User: The target is DNA polymerase III subunit chi from Candidatus Paracaedibacteraceae.

Target sequence: MDVAFYHLTVTPLEKALPKLVEKIYLNGLRALIVCDSQERLETLNSVLWTFSPTSFIPHGFVGDPLRHPVWLSLSADNINKAEVVIVLNGAMIPDNGFDRCMDMFDGNNPDTVHNARDRYKSYRDRDFKLTYWKQNDKGAWGQG

Starting nanobody, numbered sequentially along the chain: EVQLVESGGGLVQAGGSLRLSCVASGIDLKGNNVAWYRQPPGNERDWVATIYKDRIYYADSVKGRFTVSRDNAKNTLYLQMNSLEPEDTATYYCWDQYNNIWGQGTLVTVSS

In silico complex, binder last:
């Protein structure tokens, strides 16, 4: 499993996540988004419907998971047969059920940063292939 | 401690009925995203039905035959299964997505 860390500094999760999910969907891949709270899950569900007037990403969190190429959950259980798991603020550590893990976290919260460093070390000790992206002051992704 | 315990499974002939129960302890199921799944022998888990707040969703294969209900006073989710077919043979699980807790399952066998 390949793991990429996304260290947010200047944009909130709600603005950064939809662009990444759109790329996954347009590449014909399925995604599982593991949210850190029910409130976040419901907010992101609404955001994915409305983030672009010209973009349409089929998604859900109730009903039949297999009908949803993008699934929002509080669990890392791969019930929608996703290739990519996106974990928000370390909500749950995914198993080997995915090709790719995107570990997105709020870099403006010191505890969240500390916990992400611990996850990075844990994944490195498990010999996962790791990449680390951090936003610069303008919101662009660079290798940190 | 949070637990979900399913019961009510057993052997039934085709055309028969069963009522499954999922009793929660340590949490309140009211308003949570709670689902029934089933795992046929040698197969993956399949979604059966979901209750979320006041809305109930069913798989096409069970619509009109299965009914979900919730008794908040007993903290219990029910699955009424009517007109059972051999294809309904599976271990049935309840899942509280809000707390990420699965029950241990209850076996339903439908004989022809």
């Amino acid at each position: 499993m390949d793991v990429a860390f996304y260290h947010l500094t200047v944009t909130p999760l709600e603005k950064a996540l939809p662009k990444l999910v759109e790329k996954i969907y347009l590449n014909g891949l399925r995604a599982l988004i593991v949210c850190d709270s029910q409130e976040r899950l419901e907010t992101l569900n609404s955001v994915l419907w409305t983030f672009s007037p010209t973009s349409f990403i089929p998604h859900g969190f109730v009903g039949d998971p297999l009908r949803h190429p993008v699934w929002l959950s509080l669990s890392a259980d791969n019930i929608n047969k996703a290739e990519v798991v996106i974990v928000l603020n370390g909500a749950m550590i995914p198993d080997n059920g995915f090709d790719r893990c995107m570990d997105m976290f709020d870099g403006n919260n010191p505890d969240t940063v500390h916990n992400a460093r611990d996850r990075y070390k844990s994944y490195r000790d498990r010999d996962f292939k790791l990449t680390y992206w951090k936003q610069n002051d303008k919101g662009a992704w660079g290798q940190g | 401690e949070v637990q979900l315990v399913e019961s009510g499974g057993g052997l039934v002939q085709a055309g028969g009925s069963l009522r499954l129960s999922c009793v929660a302890s340590g949490i309140d199921l009211k308003g949570n995203n709670v689902a029934w799944y089933r795992q046929p022998p040698g197969n993956e888990r399949d979604w059966v039905a979901t209750i979320y707040k006041d809305r109930i969703y069913y798989a096409d294969s069970v619509k009109g035959r299965f009914t979900v209900s919730r008794d908040n006073a007993k903290n219990t989710l029910y699955l009424q299964m009517n007109s059972l077919e051999p294809e309904d043979t599976a271990t049935y699980y309840c899942w509280d997505q809000y707390n990420n807790i699965w029950g241990q399952g209850t076996l339903v066998t439908v004989s022809s």

Advisor: Every structure and effect described here is predicted, with no binding measurements behind it.

User: What does Y98Q do to the starting nanobody?

Advisor: Predicted affinity increases. The tyrosine in CDR3 rests against the target's Q38, and the glutamine keeps that contact. A smaller, flexible polar side chain may suit this polar neighbour better than a ring, though the contacts show no clear gain. This mutant becomes the incumbent, the best design so far.

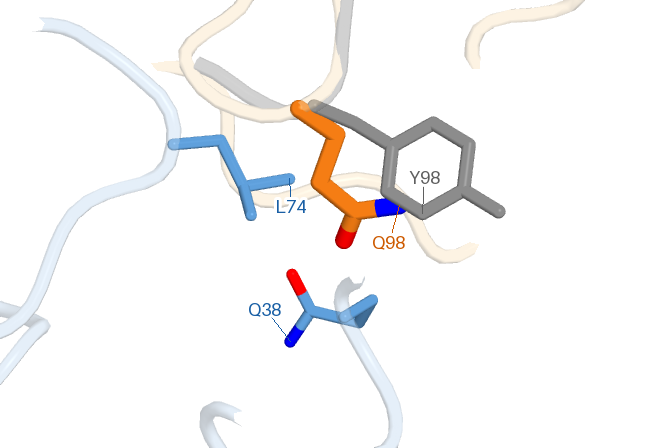
Y98Q beside target Q38 and L74, with the old side chain gray, the new one orange and target residues blue. These views use one predicted model apiece and draw its polar contacts as dashes; the description keeps to bonds found in a majority of the models.

User: And N100S, also in CDR3?

Advisor: It is expected to help, and is carried forward. Serine keeps asparagine's hydrogen bond and packing with target S75 and adds contact with target M92. The binder's W95 gains a hydrogen bond to target D77, and its Q97 now bonds to and touches target S73, while its Q98 stops packing against target Q38. The shorter side chain probably lets the loop settle more snugly.

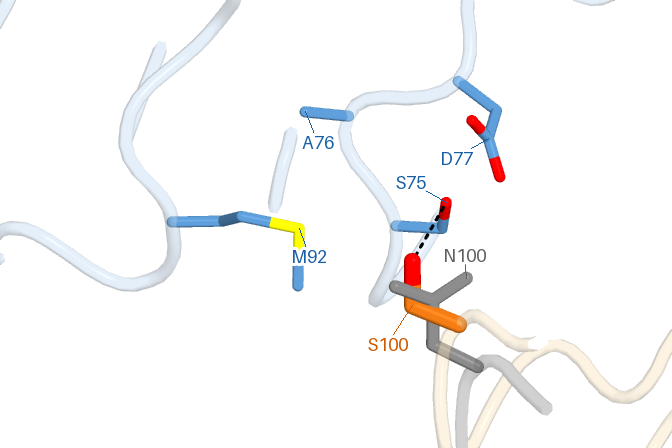
N100S with target S75, A76, D77 and M92.

User: What happens with V34N in CDR1?

Advisor: Computed binding goes down, so valine stays. Neither residue keeps up a contact with the target, leaving the interface without an explanation. This position typically faces a nanobody's core, where a polar amide could unsettle the support for CDR1.

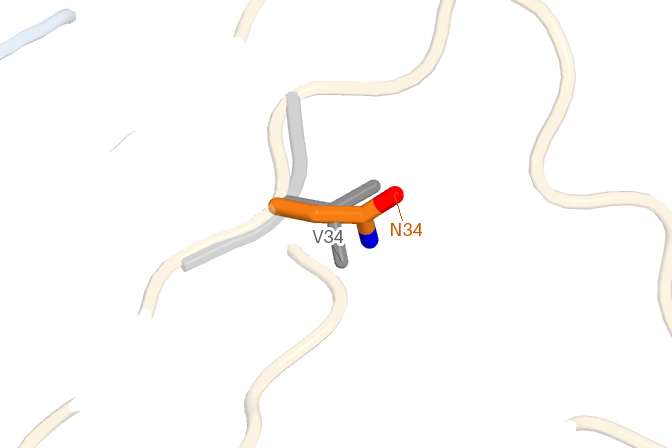
V34N, with no target residue near enough to draw.

User: How does T50Q in CDR2 fare?

Advisor: Predicted affinity decreases sharply, and the change is dropped. Threonine only grazes target V62 and G63. Glutamine presses against V62 and hydrogen-bonds to the G63 backbone, but the binder's Y57 loses its contact with G63. The longer side chain may crowd its neighbours, at a cost the extra bond does not repay.

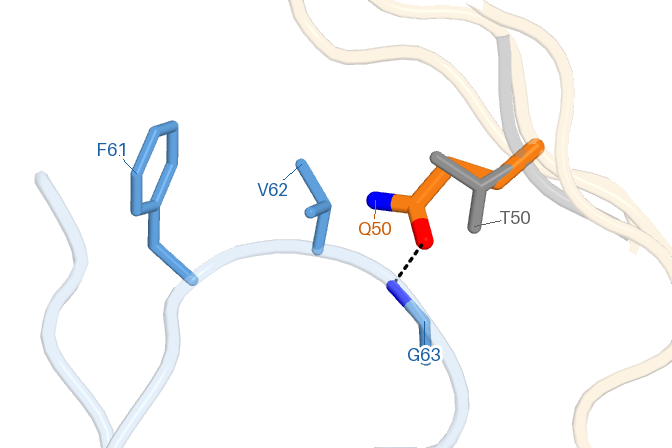
T50Q with target F61, V62 and G63.

User: What about V34L together with Q98K?

Advisor: The pair is predicted to boost binding, and both changes enter the incumbent. L34, like valine, makes no lasting target contact, but it keeps the position hydrophobic. In the incumbent's model, Q98 hydrogen-bonds to target Q38 and leans on target L74; lysine retains only the L74 contact, which its long carbon chain could suit. The binder's Q97 trades its bond to target S73 for one to the L74 backbone. Neither change can be credited alone.

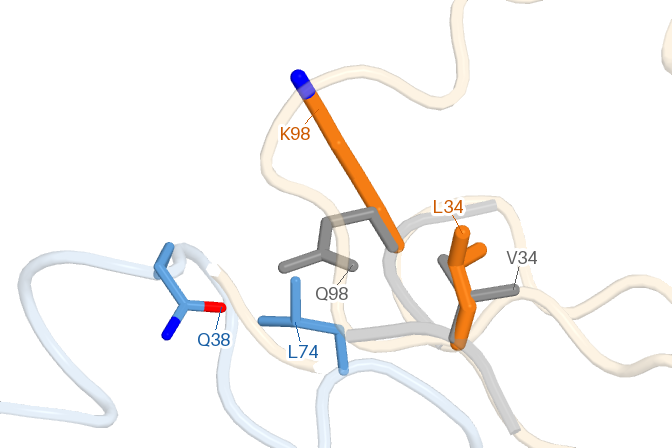
Q98K and V34L, with target Q38 and L74.

User: What comes of Y52S with Y57D in CDR2?

Advisor: Predicted binding is greatly reduced, and the mutant cannot be placed reliably on the target. The binder's Y52 had hydrogen-bonded to target Q38 and E42 while covering target F61 and V62, and its Y57 had lain over target V62 and G63. Short polar residues probably cannot cover this largely nonpolar patch, though the two effects are not separable. Both tyrosines stay.

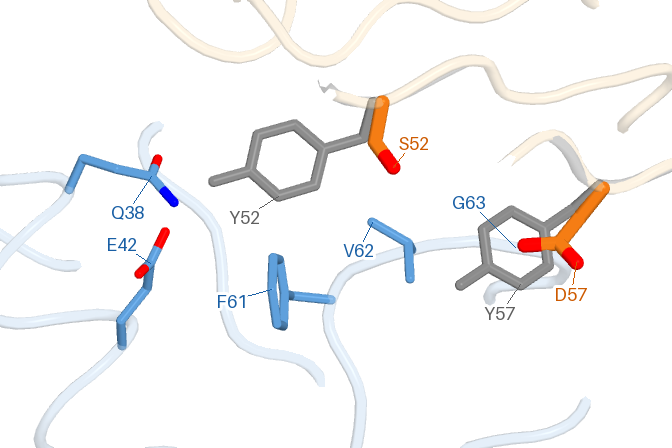
Y52S and Y57D laid onto the earlier design's pose, with target Q38, E42, F61, V62 and G63.

User: What if S100N puts the original residue back?

Advisor: That is expected to hurt badly. Serine bonds to target S75 and fits against S75 and M92, whereas the asparagine mutant has no dependable binding pose. Asparagine did bond to S75 in the starting design, so the loop may have become less tolerant of it after the intervening changes. Serine is retained.

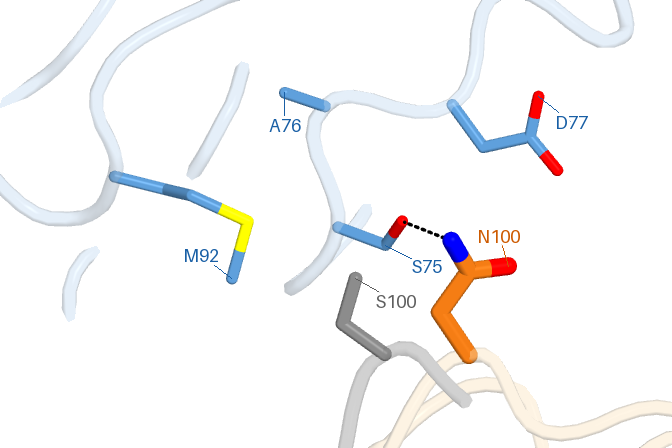
S100N with target S75, A76, D77 and M92.

User: How about Y52L combined with Q97L?

Advisor: Computed binding falls steeply, with the pose left uncertain, and neither change is kept. Leucine side chains cannot supply the hydrogen bonds from binder Y52 to target Q38 and E42, or stand in for the amide of binder Q97, a residue that lies against target S73 and L74 and bonds to the L74 backbone. Lost polar pairing is a plausible cause, but either change could be responsible.

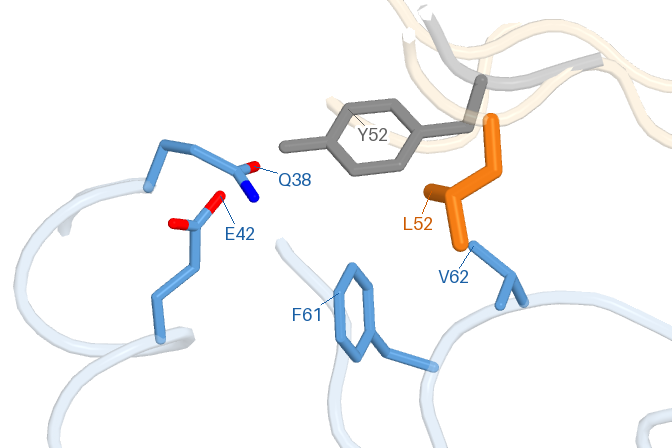
Y52L laid onto the earlier design's pose, with target Q38, E42, F61 and V62.

User: What does S100G do?

Advisor: It is predicted to diminish binding, so the incumbent stands. Glycine merely brushes target S75 and D77, giving up serine's bond to S75 and its contact with M92. The binder's Q97 also loses both its packing and its backbone bond with target L74. Small size alone seems insufficient: the hydroxyl probably helps anchor CDR3, and glycine may loosen the loop.

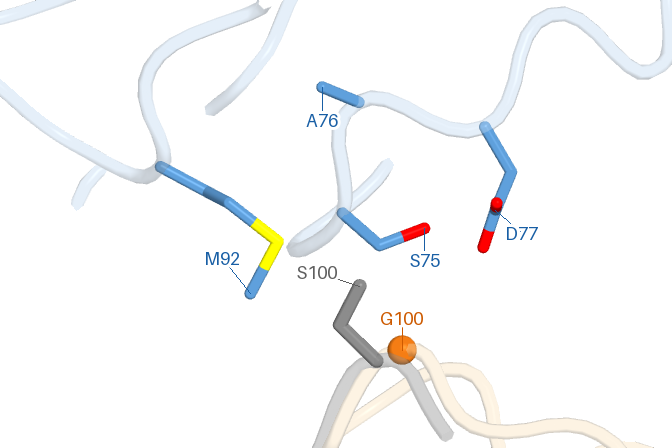
S100G with target S75, A76, D77 and M92.

User: And Q97M on its own?

Advisor: Predicted affinity decreases a great deal, and glutamine stays. No trustworthy pose emerges to show what replaces its contacts with target S73 and L74. Methionine is similar in size but lacks the amide, which suggests that this site needs hydrogen bonding as well as shape. That would also fit the mutant containing Q97L.

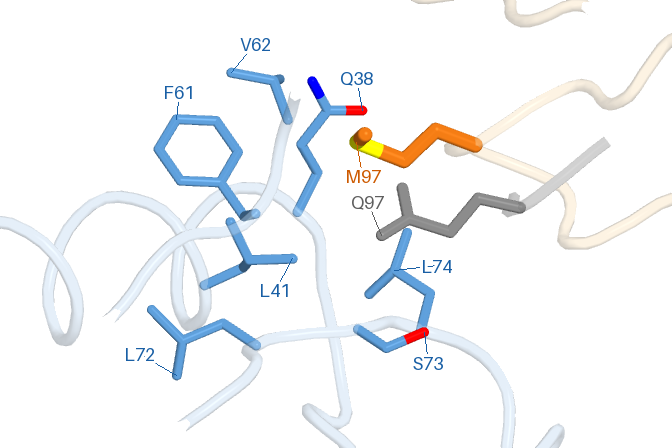
Q97M with target Q38, L41, F61, V62, L72, S73 and L74.

User: What is the effect of Y52A plus Y57A?

Advisor: Predicted binding is heavily reduced, the binder's placement becomes doubtful, and the mutant is set aside. Alanines remove the rings covering target F61, V62 and G63, along with the hydroxyl available to target Q38 and E42. With the serine and aspartate mutant, this suggests a need for bulk at one or both positions, whatever the polarity.

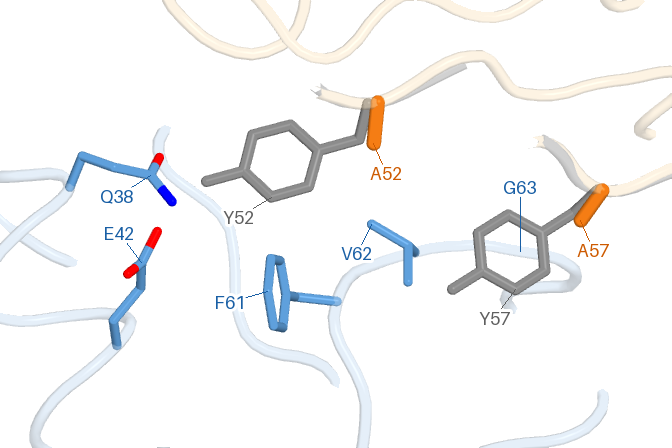
Y52A and Y57A laid onto the earlier design's pose, with target Q38, E42, F61, V62 and G63.

User: How does S100R compare with the incumbent?

Advisor: Computed binding goes down markedly, and the model finds no convincing way to dock it. The long, charged arginine probably does not fit where serine nestles against target S75 and M92. Serine remains, having outperformed two larger residues and a smaller one.

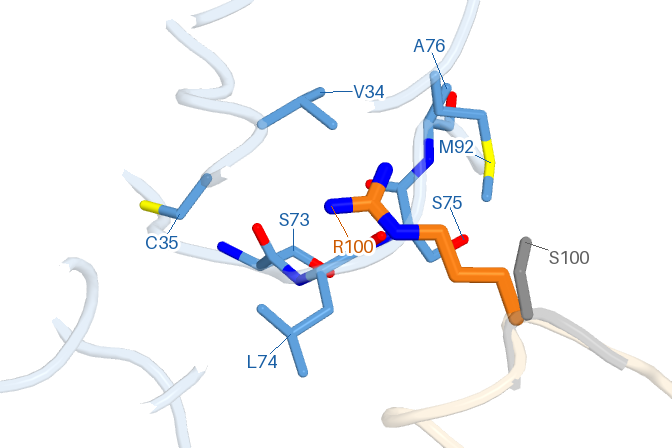
S100R laid onto the earlier design's pose, with target V34, C35, S73, L74, S75, A76 and M92.

User: What about W95Q in CDR3?

Advisor: It is expected to hurt and is not adopted. Tryptophan hydrogen-bonds to target D77 and rests on target I79; glutamine loses the bond and hardly reaches I79. The binder's Q97 also lets go of target L74. The indole seems to offer a useful combination of a donor and a broad nonpolar face, and may brace the loop too.

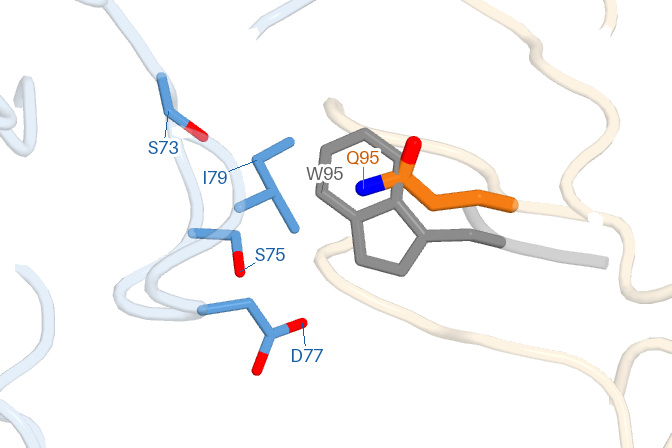
W95Q with target S73, S75, D77 and I79.

User: What happens when N33L in CDR1 joins I56T in CDR2?

Advisor: Predicted binding is improved, making this the incumbent. N33 bonded to the backbone of target F61, whereas leucine packs against that residue, a reasonable match for a phenylalanine. Position 56 has no persistent target contact either way.

Elsewhere, binder Y52 gains packing on target Q38, binder W95 on target S75, and binder Q97 regains its bond to target S73. Target G63 loses a backbone bond from binder W47 and contact with binder Y57. Leucine is the more direct explanation, but it is never tested without T56.

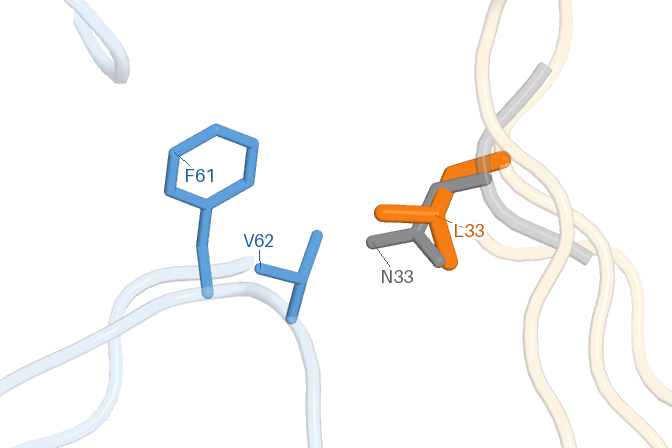
N33L with target F61 and V62.

User: What does K53D in CDR2 do?

Advisor: Predicted binding is essentially unchanged, and lysine stays. It only skims target E42, and aspartate makes no regular contact at all. Since reversing the charge matters so little, any attraction between the lysine and E42 is probably weak.

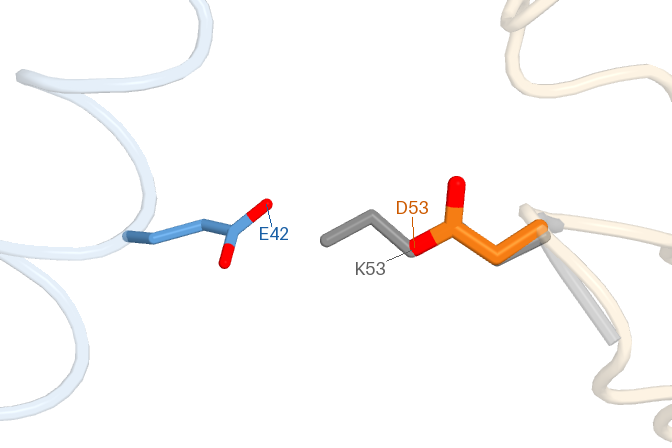
K53D with target E42.

User: And K53D together with D28T in CDR1?

Advisor: Computed binding again holds about level, so the incumbent remains. Binder position 28 has no sustained target contact as aspartate or threonine, and D53 again gives up the faint touch on target E42. Both positions appear peripheral.

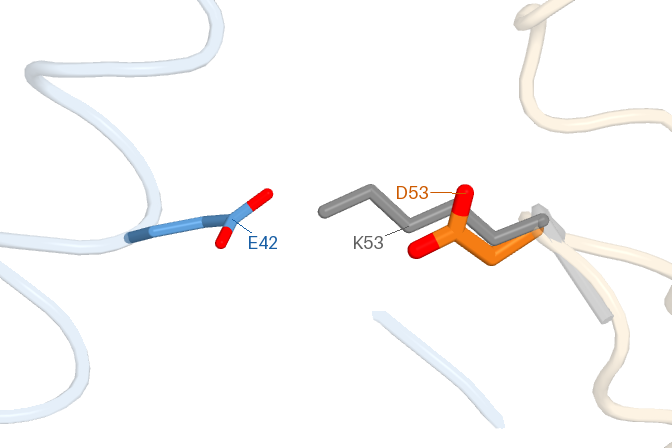
K53D, from the double mutant, with target E42.

User: What about K53Y?

Advisor: Predicted affinity stays about the same, and the change is not taken up. Tyrosine forms no stable contact in place of lysine's glancing one with target E42. An aromatic ring presumably adds little where it has nothing to lie against.

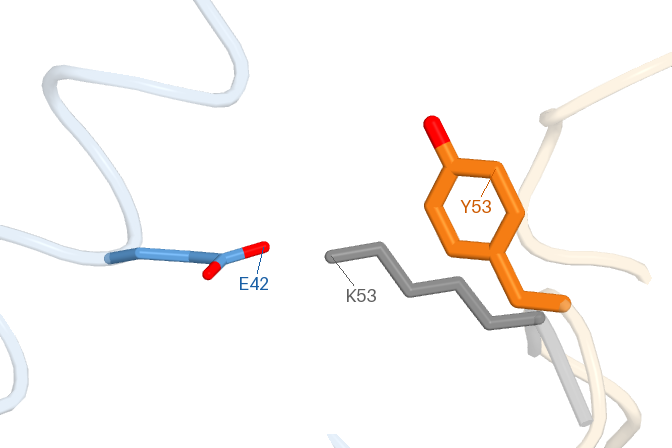
K53Y with target E42.

User: How does Y52W with Y57F turn out?

Advisor: The pair is expected to make little difference, so the tyrosines remain. W52 packs against target E42 and F61, without tyrosine's hydrogen bonds to target Q38 and E42, while F57 keeps the contact with target V62. Binder S100 loses its packing on target S75. Given the large predicted losses with small residues here, aromatic bulk seems more important than the hydroxyls, although tryptophan's larger surface may be compensating for the missing bonds.

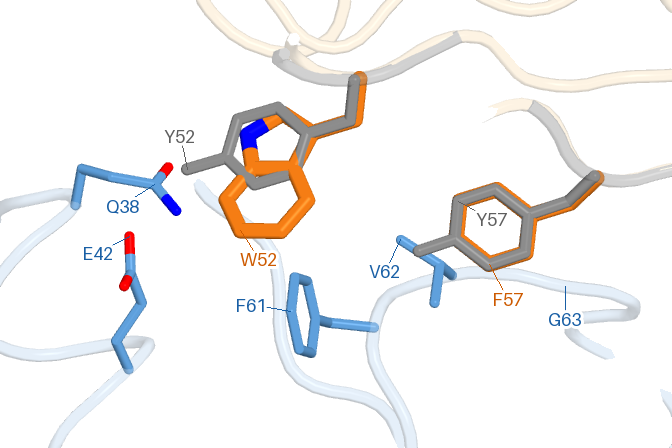
Y52W and Y57F with target Q38, E42, F61, V62 and G63.

User: Which design is best overall?

Advisor: The incumbent carrying N33L, V34L, I56T, Y98K and N100S. Its predicted binding is far better than that of the starting nanobody, and its interface is modelled with confidence.

Final sequence: EVQLVESGGGLVQAGGSLRLSCVASGIDLKGNLLAWYRQPPGNERDWVATIYKDRTYYADSVKGRFTVSRDNAKNTLYLQMNSLEPEDTATYYCWDQKNSIWGQGTLVTVSS

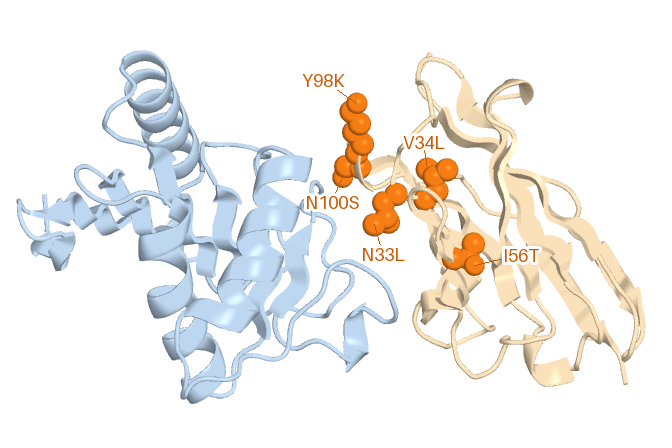
The whole final complex, with the target pale blue, the binder pale orange and side chains that differ from the start as orange spheres.

User: What does this target want from a binder?

Advisor: The predictions favor aromatic residues at binder positions 52 and 57, covering target F61 and V62, with Y52 also bonding to target Q38 and E42. Leucine at binder 33 adds packing on F61, though its benefit is seen only alongside T56.

In CDR3, they favor well-fitted hydrogen bonding to the target loop and strand from S73 to D77. Binder W95 bonds to D77 and covers I79, binder Q97 engages S73 and L74, and binder S100 bonds to S75 and D77 beside M92. Binder K98 rests on target L74, and arrives together with L34.

The framework contributes in the models too, although these positions are never varied. Binder E44 and D60 form salt bridges with target K81 and R67 respectively, binder W47 covers target G63 to P65, and binder W102 meets target D77 and I79.

On the binder, the predictions argue against shrinking both 52 and 57, a nonpolar residue at 97, glycine or larger side chains at 100, glutamine at 50 or 95, and asparagine at 34. The changes tried at 28 and 53 make little computed difference.